How do you grip a helical surface on which greasy side chains lie right beside charged ones? A binder has to cover the first kind without stranding the second, which need either water or a polar partner. That is the problem posed by our site on primosomal replication protein N from Actinobacillus.

Here is the target: MFSDFPQVIQQKLTVFSPFLEQEVIVKGNLFSQNQKKVSDFIQEITHTAQLLSQQTTEDYADFYATKLLRQFDALNHAVFMLEKADLSAREVFTTSFSFPKNIHALPPARRLNEYRKALRALNEKISWLLEKSYTATNDAEKNTWQLQIEETEYRKMKCQKAIEELEEKLSKI

And here is our starting nanobody: QVQLQESGGGLVQAGGSLRLSCAVSGITFSDAILYWYRQAPGKQRELVAIISPSGFEVYADSAKGRFTISRDNTKNTVYLQMDNLKPEDTAVYYCNALHDDVKYWGQGTQVTVSS

Computed backbone of the complex, before any changes:
Amino acid sequence: MFSDFPQVIQQKLTVFSPFLEQEVIVKGNLFSQNQKKVSDFIQEITHTAQLLSQQTTEDYADFYATKLLRQFDALNHAVFMLEKADLSAREVFTTSFSFPKNIHALPPARRLNEYRKALRALNEKISWLLEKSYTATNDAEKNTWQLQIEETEYRKMKCQKAIEELEEKLSKI
Amino acid sequence: QVQLQESGGGLVQAGGSLRLSCAVSGITFSDAILYWYRQAPGKQRELVAIISPSGFEVYADSAKGRFTISRDNTKNTVYLQMDNLKPEDTAVYYCNALHDDVKYWGQGTQVTVSS
Repeated sequence: MFSDFPQVIQQKLTVFSPFLEQEVIVKGNLFSQNQKKVSDFIQEITHTAQLLSQQTTEDYADFYATKLLRQFDALNHAVFMLEKADLSAREVFTTSFSFPKNIHALPPARRLNEYRKALRALNEKISWLLEKSYTATNDAEKNTWQLQIEETEYRKMKCQKAIEELEEKLSKI
Repeated sequence: QVQLQESGGGLVQAGGSLRLSCAVSGITFSDAILYWYRQAPGKQRELVAIISPSGFEVYADSAKGRFTISRDNTKNTVYLQMDNLKPEDTAVYYCNALHDDVKYWGQGTQVTVSS
């Protein structure tokens, strides 16, 4: 008998909580439909666990226990593939600007020009990060982008300060 | 040729522990669903525990909280750790593997729990 398994399966299904509204494809005939929301697949797994808990014969218990494990593993694999595809599609900000290795060796006017180029690159990065934060699908992803925004804005502030100091210095000539 | 060989059975006093092992060859073990069944004299064979390729475990009420199924894919072996054994656990224990919709059975190992 598997009388309390509907309660046990609920704890195991919590691993899917971040993905409830996403659609996945599970091939075969384990579920009523091959493509639907993760939450809908979870409802079918819950139903299979309820059927297992109600069985009075070993043949039916064997059947539903096997079905339950296959359903869980198939959904788990589909969610893993969703995560893998999302990570491999993740973009990284790129720029053609390269900050000089020894900027302090440059004359003030050239140094000012390099800081202005850096400021443009930092502004482009902030705009890119804001778009990523806006389109983020969960709070953990959004927080990751927000931390990068904060770091980049700090670097922008330092860059602006360096520009202001150089502009003031050069205006006295 | 597929082979399943159980070991670790024997005589143990009530409250004791045993660990059953089942070595599997001739299939891709990591893809198989692994089962432990038992059959007491005069009774139907019953499912005790089952474990999926991803490690998802299901236990019968009679085993829950006392028995633990596990698998080691590097040794192609499935285990059943049996703790707090009772005389009613006395049975022949069988391992079973489901691979490509075919079930393969071991020969069984006797577990006897004395009071």

Numbering runs sequentially along each chain, with no antibody scheme. All the structures and binding effects are computed rather than measured, and they could be mistaken.

At the outset, the binder's CDR2 lies against target F2, F5, L69 and F72, while CDR1, CDR3 and the framework reach target D62, T66 and R70. Each step edits the best design so far, which we'll call the template.

## Step 1: F56V

Following F56V in CDR2, predicted binding is essentially unaltered. The phenylalanine spans target F5, I9, K12, L69 and F72, whereas valine keeps only L69 and F72. Apparently a small nonpolar group can do about as much here as the whole ring. With nothing gained, we keep F56.

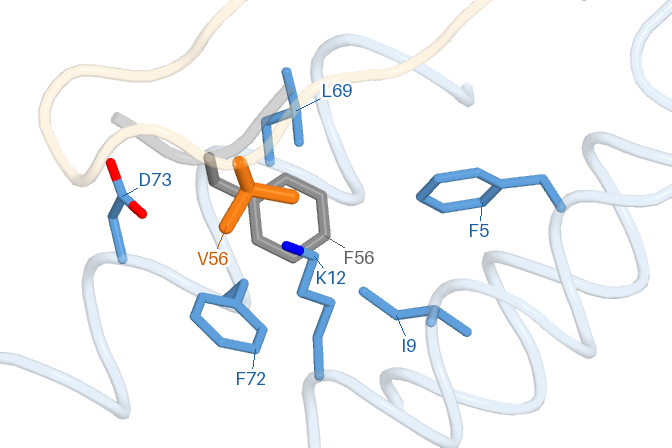
F56V among target F5, I9, K12, L69 and F72, with the old side chain gray, the new one orange and target residues blue. These views use one predicted model apiece and draw its polar contacts as dashes; the text counts only contacts that most of the models share.

## Step 2: I50F, S52G, E57K, Y59F

Introduced together into CDR2, I50F, S52G, E57K and Y59F severely compromise the modelled affinity. Binder F50 adds packing against target F2 and A65, but glycine removes the hydroxyl that bonded to target D73, and the backbone of binder S54 lets go of D73 too. Positions 57 and 59 only graze the target. The lost hydrogen bonds are plausible culprits, though we can't separate the edits.

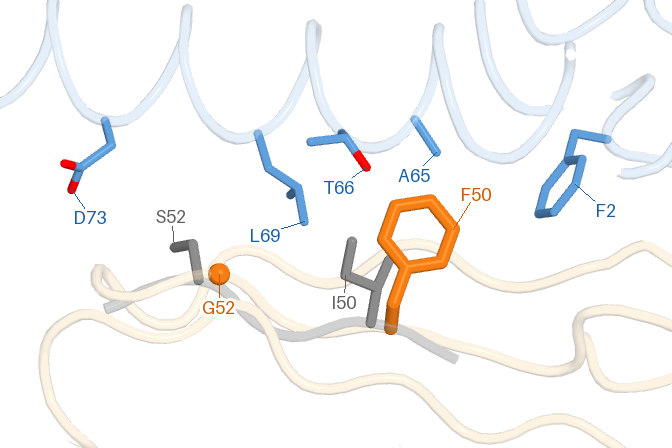
I50F and S52G beside target F2, A65, L69 and D73.

## Step 3: S52R, F56W, L98I, D101T

Computationally, the binder carrying S52R, F56W, L98I and D101T binds far less favorably than the template. Two CDR2 side chains grow, including the serine that bonded to target D73, and CDR3 loses the acid that paired with target R70. Crowding and a lost charge pair could both matter, but the variant can't be placed reliably, so we have no new contacts to consult.

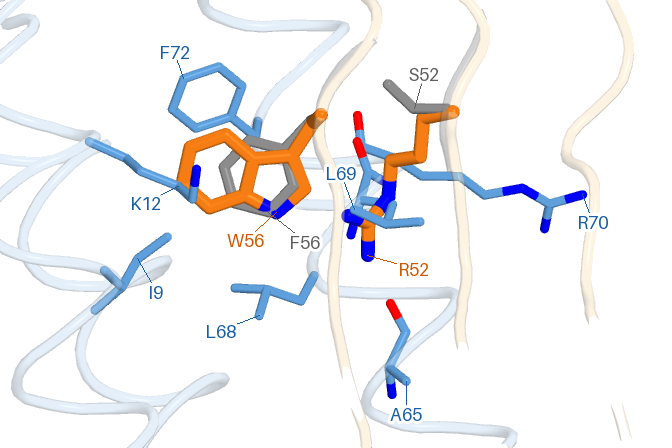
F56W and S52R, laid onto the earlier design's pose, near target K12, L69, R70 and F72.

## Step 4: F56N

For F56N, the prediction is a regression from the template. Asparagine still touches target F72 and gains a hydrogen bond to D73, but it gives up F5, I9, K12 and L69. Since the small valine is tolerated, the likely trouble is a polar amide in largely greasy surroundings.

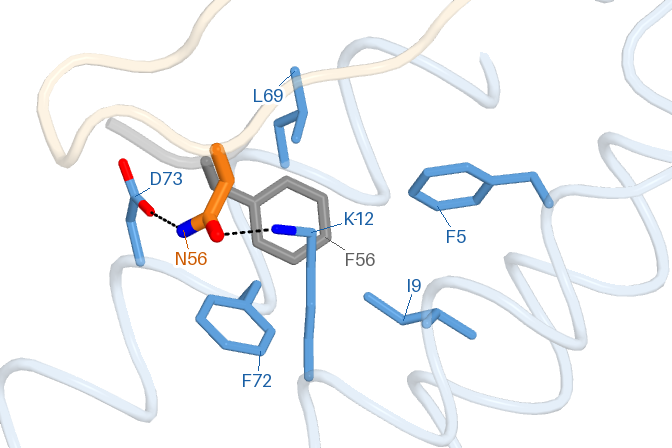
F56N with target F5, L69, F72 and D73.

## Step 5: F56Y

Following F56Y, computed binding is reduced. Tyrosine meets the same target residues as phenylalanine, although elsewhere binder K64 stops resting on target D4. The contacts don't really explain this one. Perhaps the added hydroxyl sheds water without finding a partner.

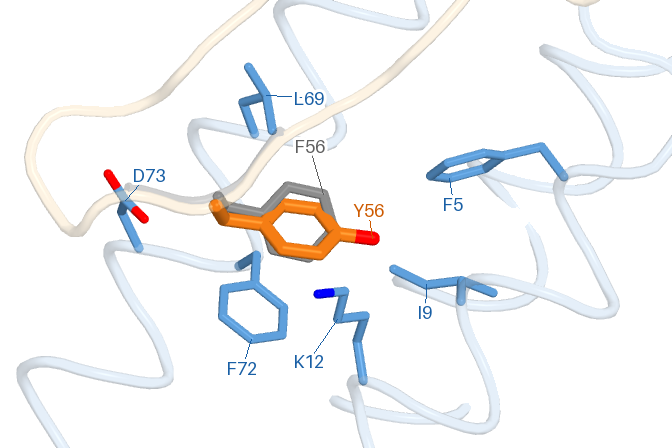
F56Y with target F5, I9, K12, L69 and F72.

## Step 6: S54G

Introduced into CDR2, S54G leaves the expected affinity about where it was. The side-chain hydrogen bond to target D73 disappears, while the backbone one survives. That suggests this particular hydroxyl is dispensable. The template stays as it is.

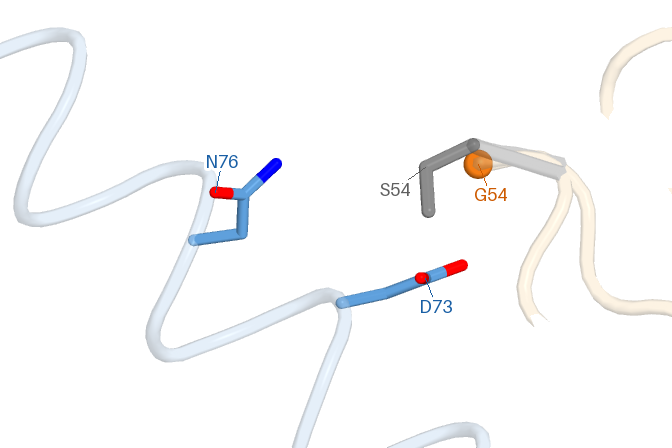
S54G beside target D73 and N76.

## Step 7: V58S

Computationally, the binder carrying V58S binds less favorably than the template. This CDR2 valine nestles against target F2, F5 and L69, and serine reaches only F5. A short, polar side chain is probably poor cover for two aromatic rings and a leucine.

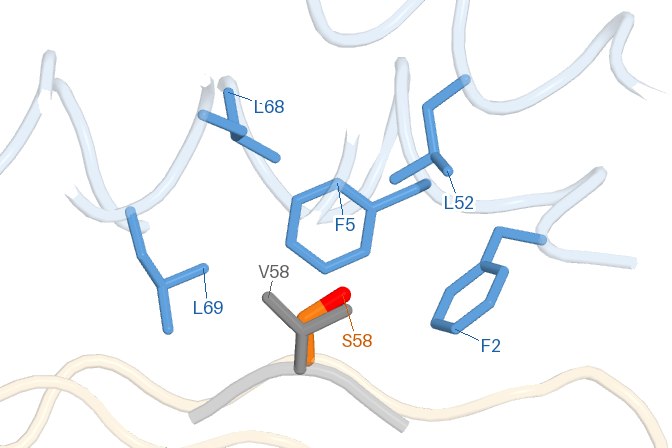
V58S facing target F2, F5 and L69.

## Step 8: I33L

For I33L in CDR1, the prediction is no real change from the template. Isoleucine leans on target R70, and leucine, branching farther from the backbone, leans on L69 instead. It looks like an even trade, so we are still working from the starting design.

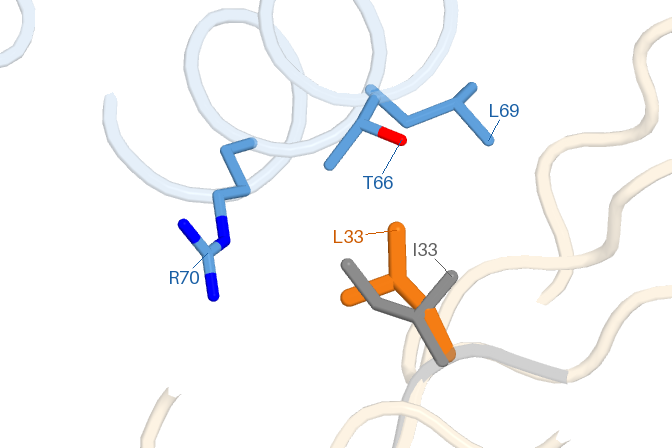
I33L near target T66, L69 and R70.

## Step 9: F56M

Following F56M, predicted binding is enhanced. Methionine holds on to target F5, K12, L69 and F72 but loses I9, and binder K64 loses its packing against target D4. So added contacts aren't the explanation. One reading is that a flexible, nonpolar chain settles in more comfortably than a rigid ring, reaches farther than valine, and avoids the polar groups of asparagine and tyrosine. M56 joins the template.

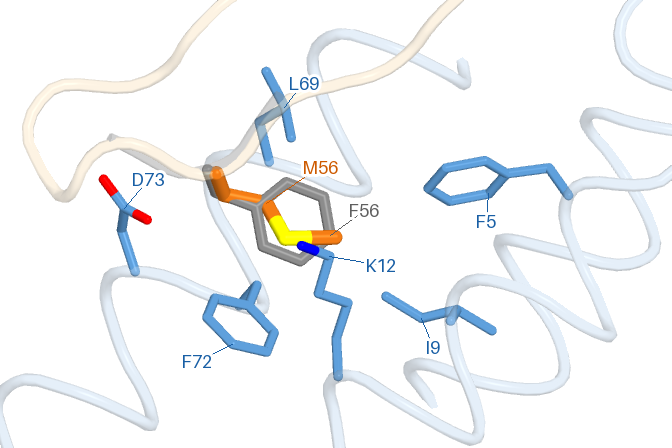
F56M among target F5, I9, K12, L69 and F72.

## Step 10: V58S alongside M56

Introduced into this new template, V58S compromises the modelled affinity. Serine again keeps target F5 and loses F2 and L69, and renewed packing between binder K64 and target D4 doesn't make up for it. Seeing this in two backgrounds strengthens the case for a hydrophobic residue at 58.

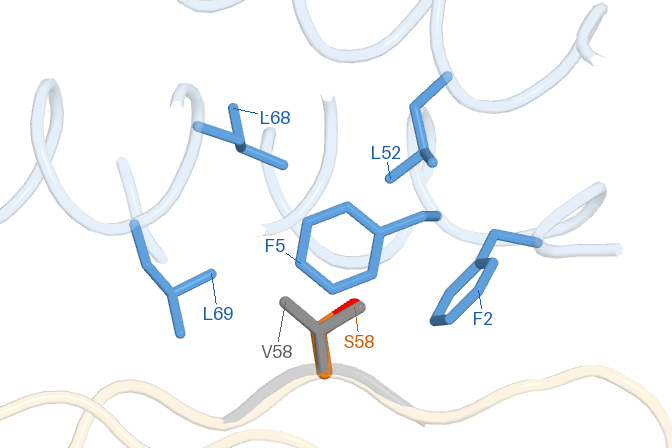
V58S with target F2, F5, L52, L68 and L69.

## Step 11: D101N

Computationally, the binder carrying D101N binds comparably to the template. In CDR3, a salt bridge to target R70 becomes a hydrogen bond from a neutral amide. The arginine seems content with a polar partner, charged or not.

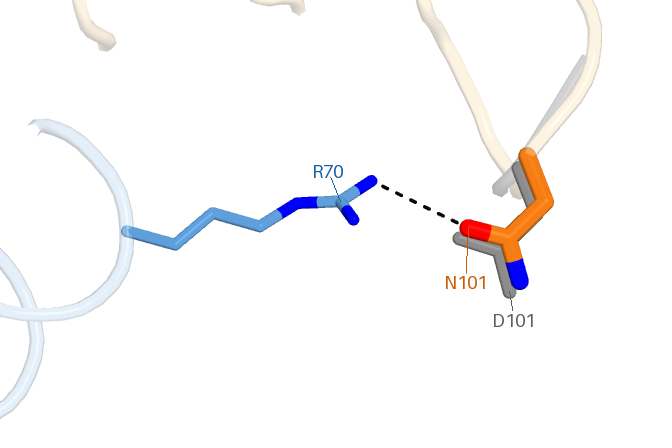
D101N opposite target R70.

## Step 12: D101E

For D101E, the calculation shows no appreciable change in binding. Glutamate is longer than aspartate by a methylene and still forms the salt bridge to target R70. This position appears to have some slack in length as well as charge, and we retain D101.

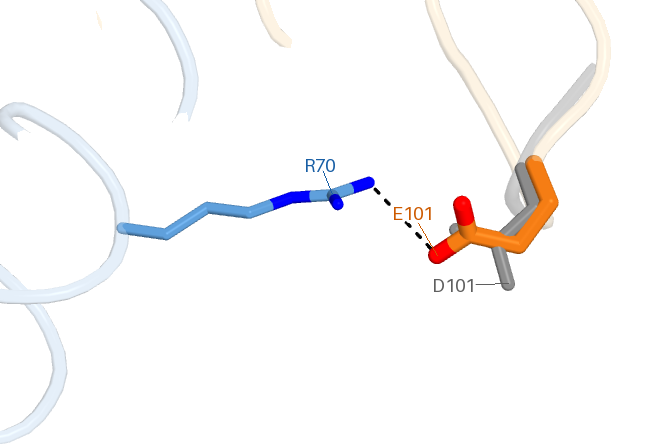
D101E opposite target R70.

## Step 13: I51F

Following I51F in CDR2, binding is predicted to weaken. Isoleucine only brushes target L69, and phenylalanine makes no lasting contact. But notice the neighbors: binder S52 and the backbone of S54 both lose hydrogen bonds to target D73. Framework L47 also trades its backbone bond to target E58 for packing on D62. The bulky ring may be shifting the loop and the way the binder sits.

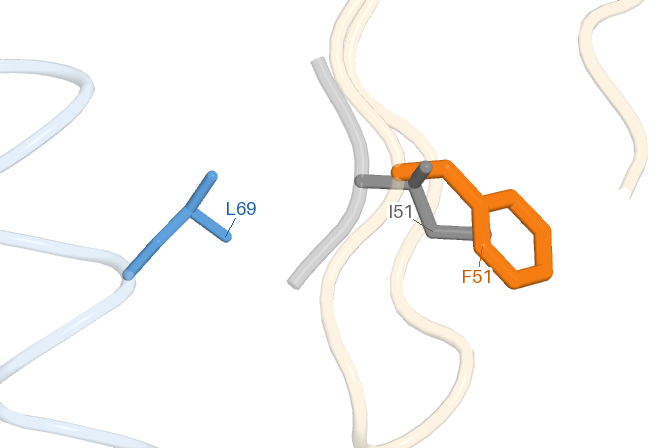
I51F near target L69.

## Step 14: I50V, S54N, M56Y, L98M

Introduced together, I50V, S54N, M56Y and L98M sharply lower the computed affinity. Binder V50 keeps target L69 but loses A65, N54 touches target D73 without serine's hydrogen bonds, and Y56 retains only target F72. In CDR3, M98 gains packing on target T66. CDR2 seems to loosen both its polar and its greasy hold, though no single edit can take the blame.

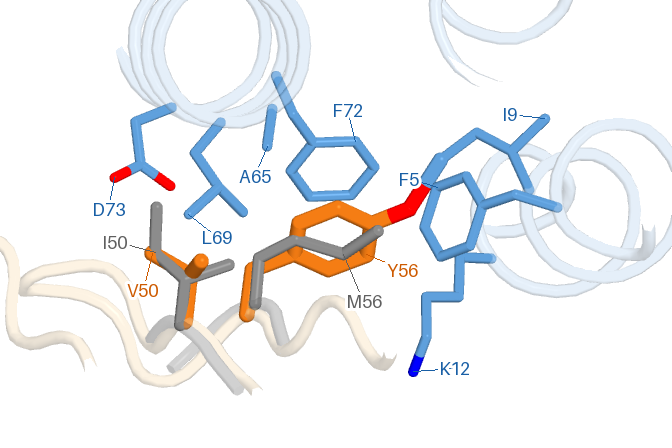
M56Y and I50V with target F5, K12, A65, L69 and F72.

## Step 15: K103R

Computationally, the binder carrying K103R binds more favorably than the template. This CDR3 arginine preserves lysine's salt bridge to target D62 and adds a hydrogen bond to T66, while binder K64 regains packing on target D4. A broad guanidinium group can serve neighboring partners at once, which may account for the gain. We carry R103 forward.

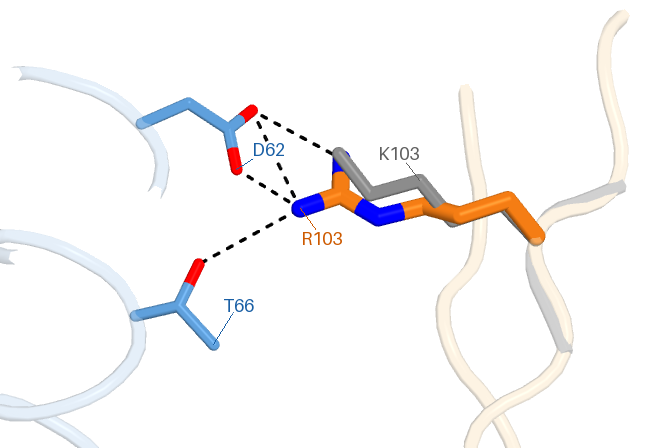
K103R beside target D62 and T66.

## Step 16: I50V, S54L, V58I, Y59I

For I50V, S54L, V58I and Y59I together, the prediction is an improvement on the template. Binder I58 keeps target F2, F5 and L69 and extends to L52 and A65, just as the smaller V50 withdraws from A65. Binder L54 gives up the hydroxyl but rests against target D73 with its backbone bond intact, and I59 stays peripheral. Binder E57 also picks up a salt bridge to target K12, while K64 loses its packing on target D4.

Better filling of the hydrophobic patch is an attractive explanation, but the credit belongs to the set, and all four edits enter the template.

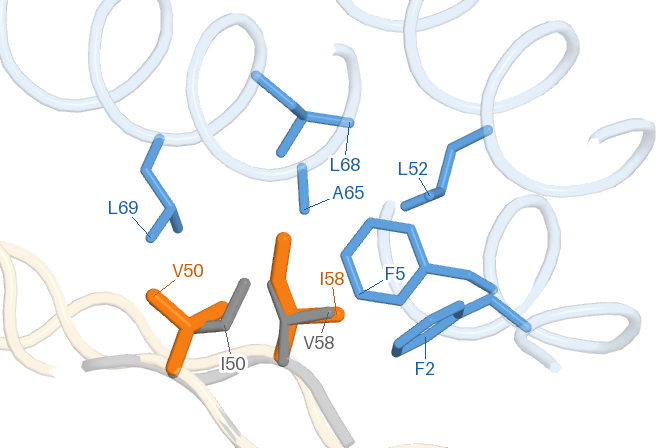
V58I and I50V against target F2, F5, L52, A65 and L69.

## Step 17: L54R

Following L54R, expected binding is about the same. Arginine keeps the backbone bond and packing with target D73 and also reaches H77. You might anticipate a salt bridge to D73, but none appears. As with glycine earlier, the backbone seems to matter more here than the side chain, and L54 stays.

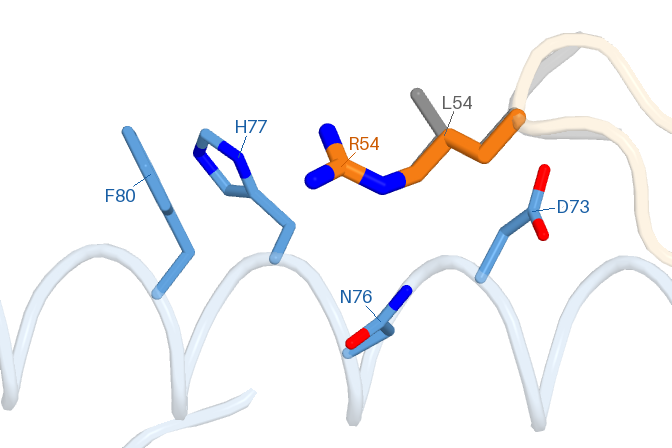
L54R near target D73, N76, H77 and F80.

## What this target asks of a binder

The best design is the one from step 16, carrying I50V, S54L, F56M, V58I, Y59I and K103R. It is predicted to bind far better than the start, with a confidently modelled interface.

Here is its sequence: QVQLQESGGGLVQAGGSLRLSCAVSGITFSDAILYWYRQAPGKQRELVAVISPLGMEIIADSAKGRFTISRDNTKNTVYLQMDNLKPEDTAVYYCNALHDDVRYWGQGTQVTVSS

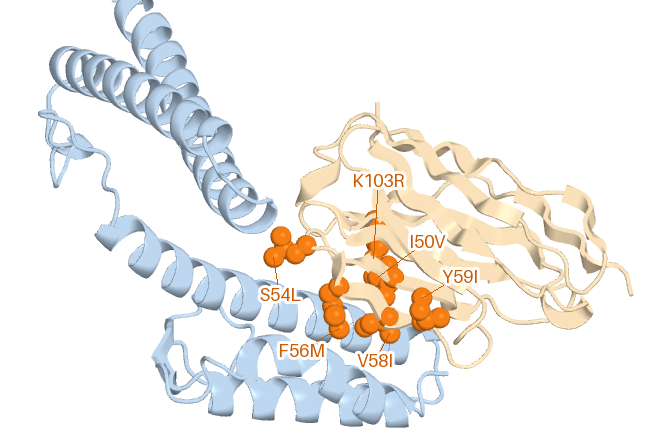
The whole final complex, target pale blue and binder pale orange, with side chains that differ from the start as orange spheres.

So what do the predictions favor? First, they favor nonpolar cover from CDR2 over target F2, F5, L69 and F72. Binder position 56 does best with methionine, accepts phenylalanine or valine, and fares worse with asparagine or tyrosine. Position 58 prefers a branched hydrophobic residue to serine, and the best combination pairs isoleucine there with valine at 50.

Second, they favor keeping target D73 hydrogen-bonded to binder S52 and the backbone at 54. The side chain at 54 can vary, but every variant seen to lose that backbone bond fares worse. Avoid a bulky ring at 51, which seems to disturb this arrangement indirectly.

Third, they favor polar partners for the surrounding charges. Aspartate, glutamate or asparagine at binder 101 suits target R70. Arginine is preferred to lysine at 103, opposite target D62, although its extra bond to T66 doesn't persist in the final model. Binder Y35, Y37, L47 and D61 also hold the target, but no step tests them.

Above all, be wary of adding contacts at the expense of CDR2's nonpolar cover or its hydrogen bonds to target D73, because the designs predicted to bind best keep both.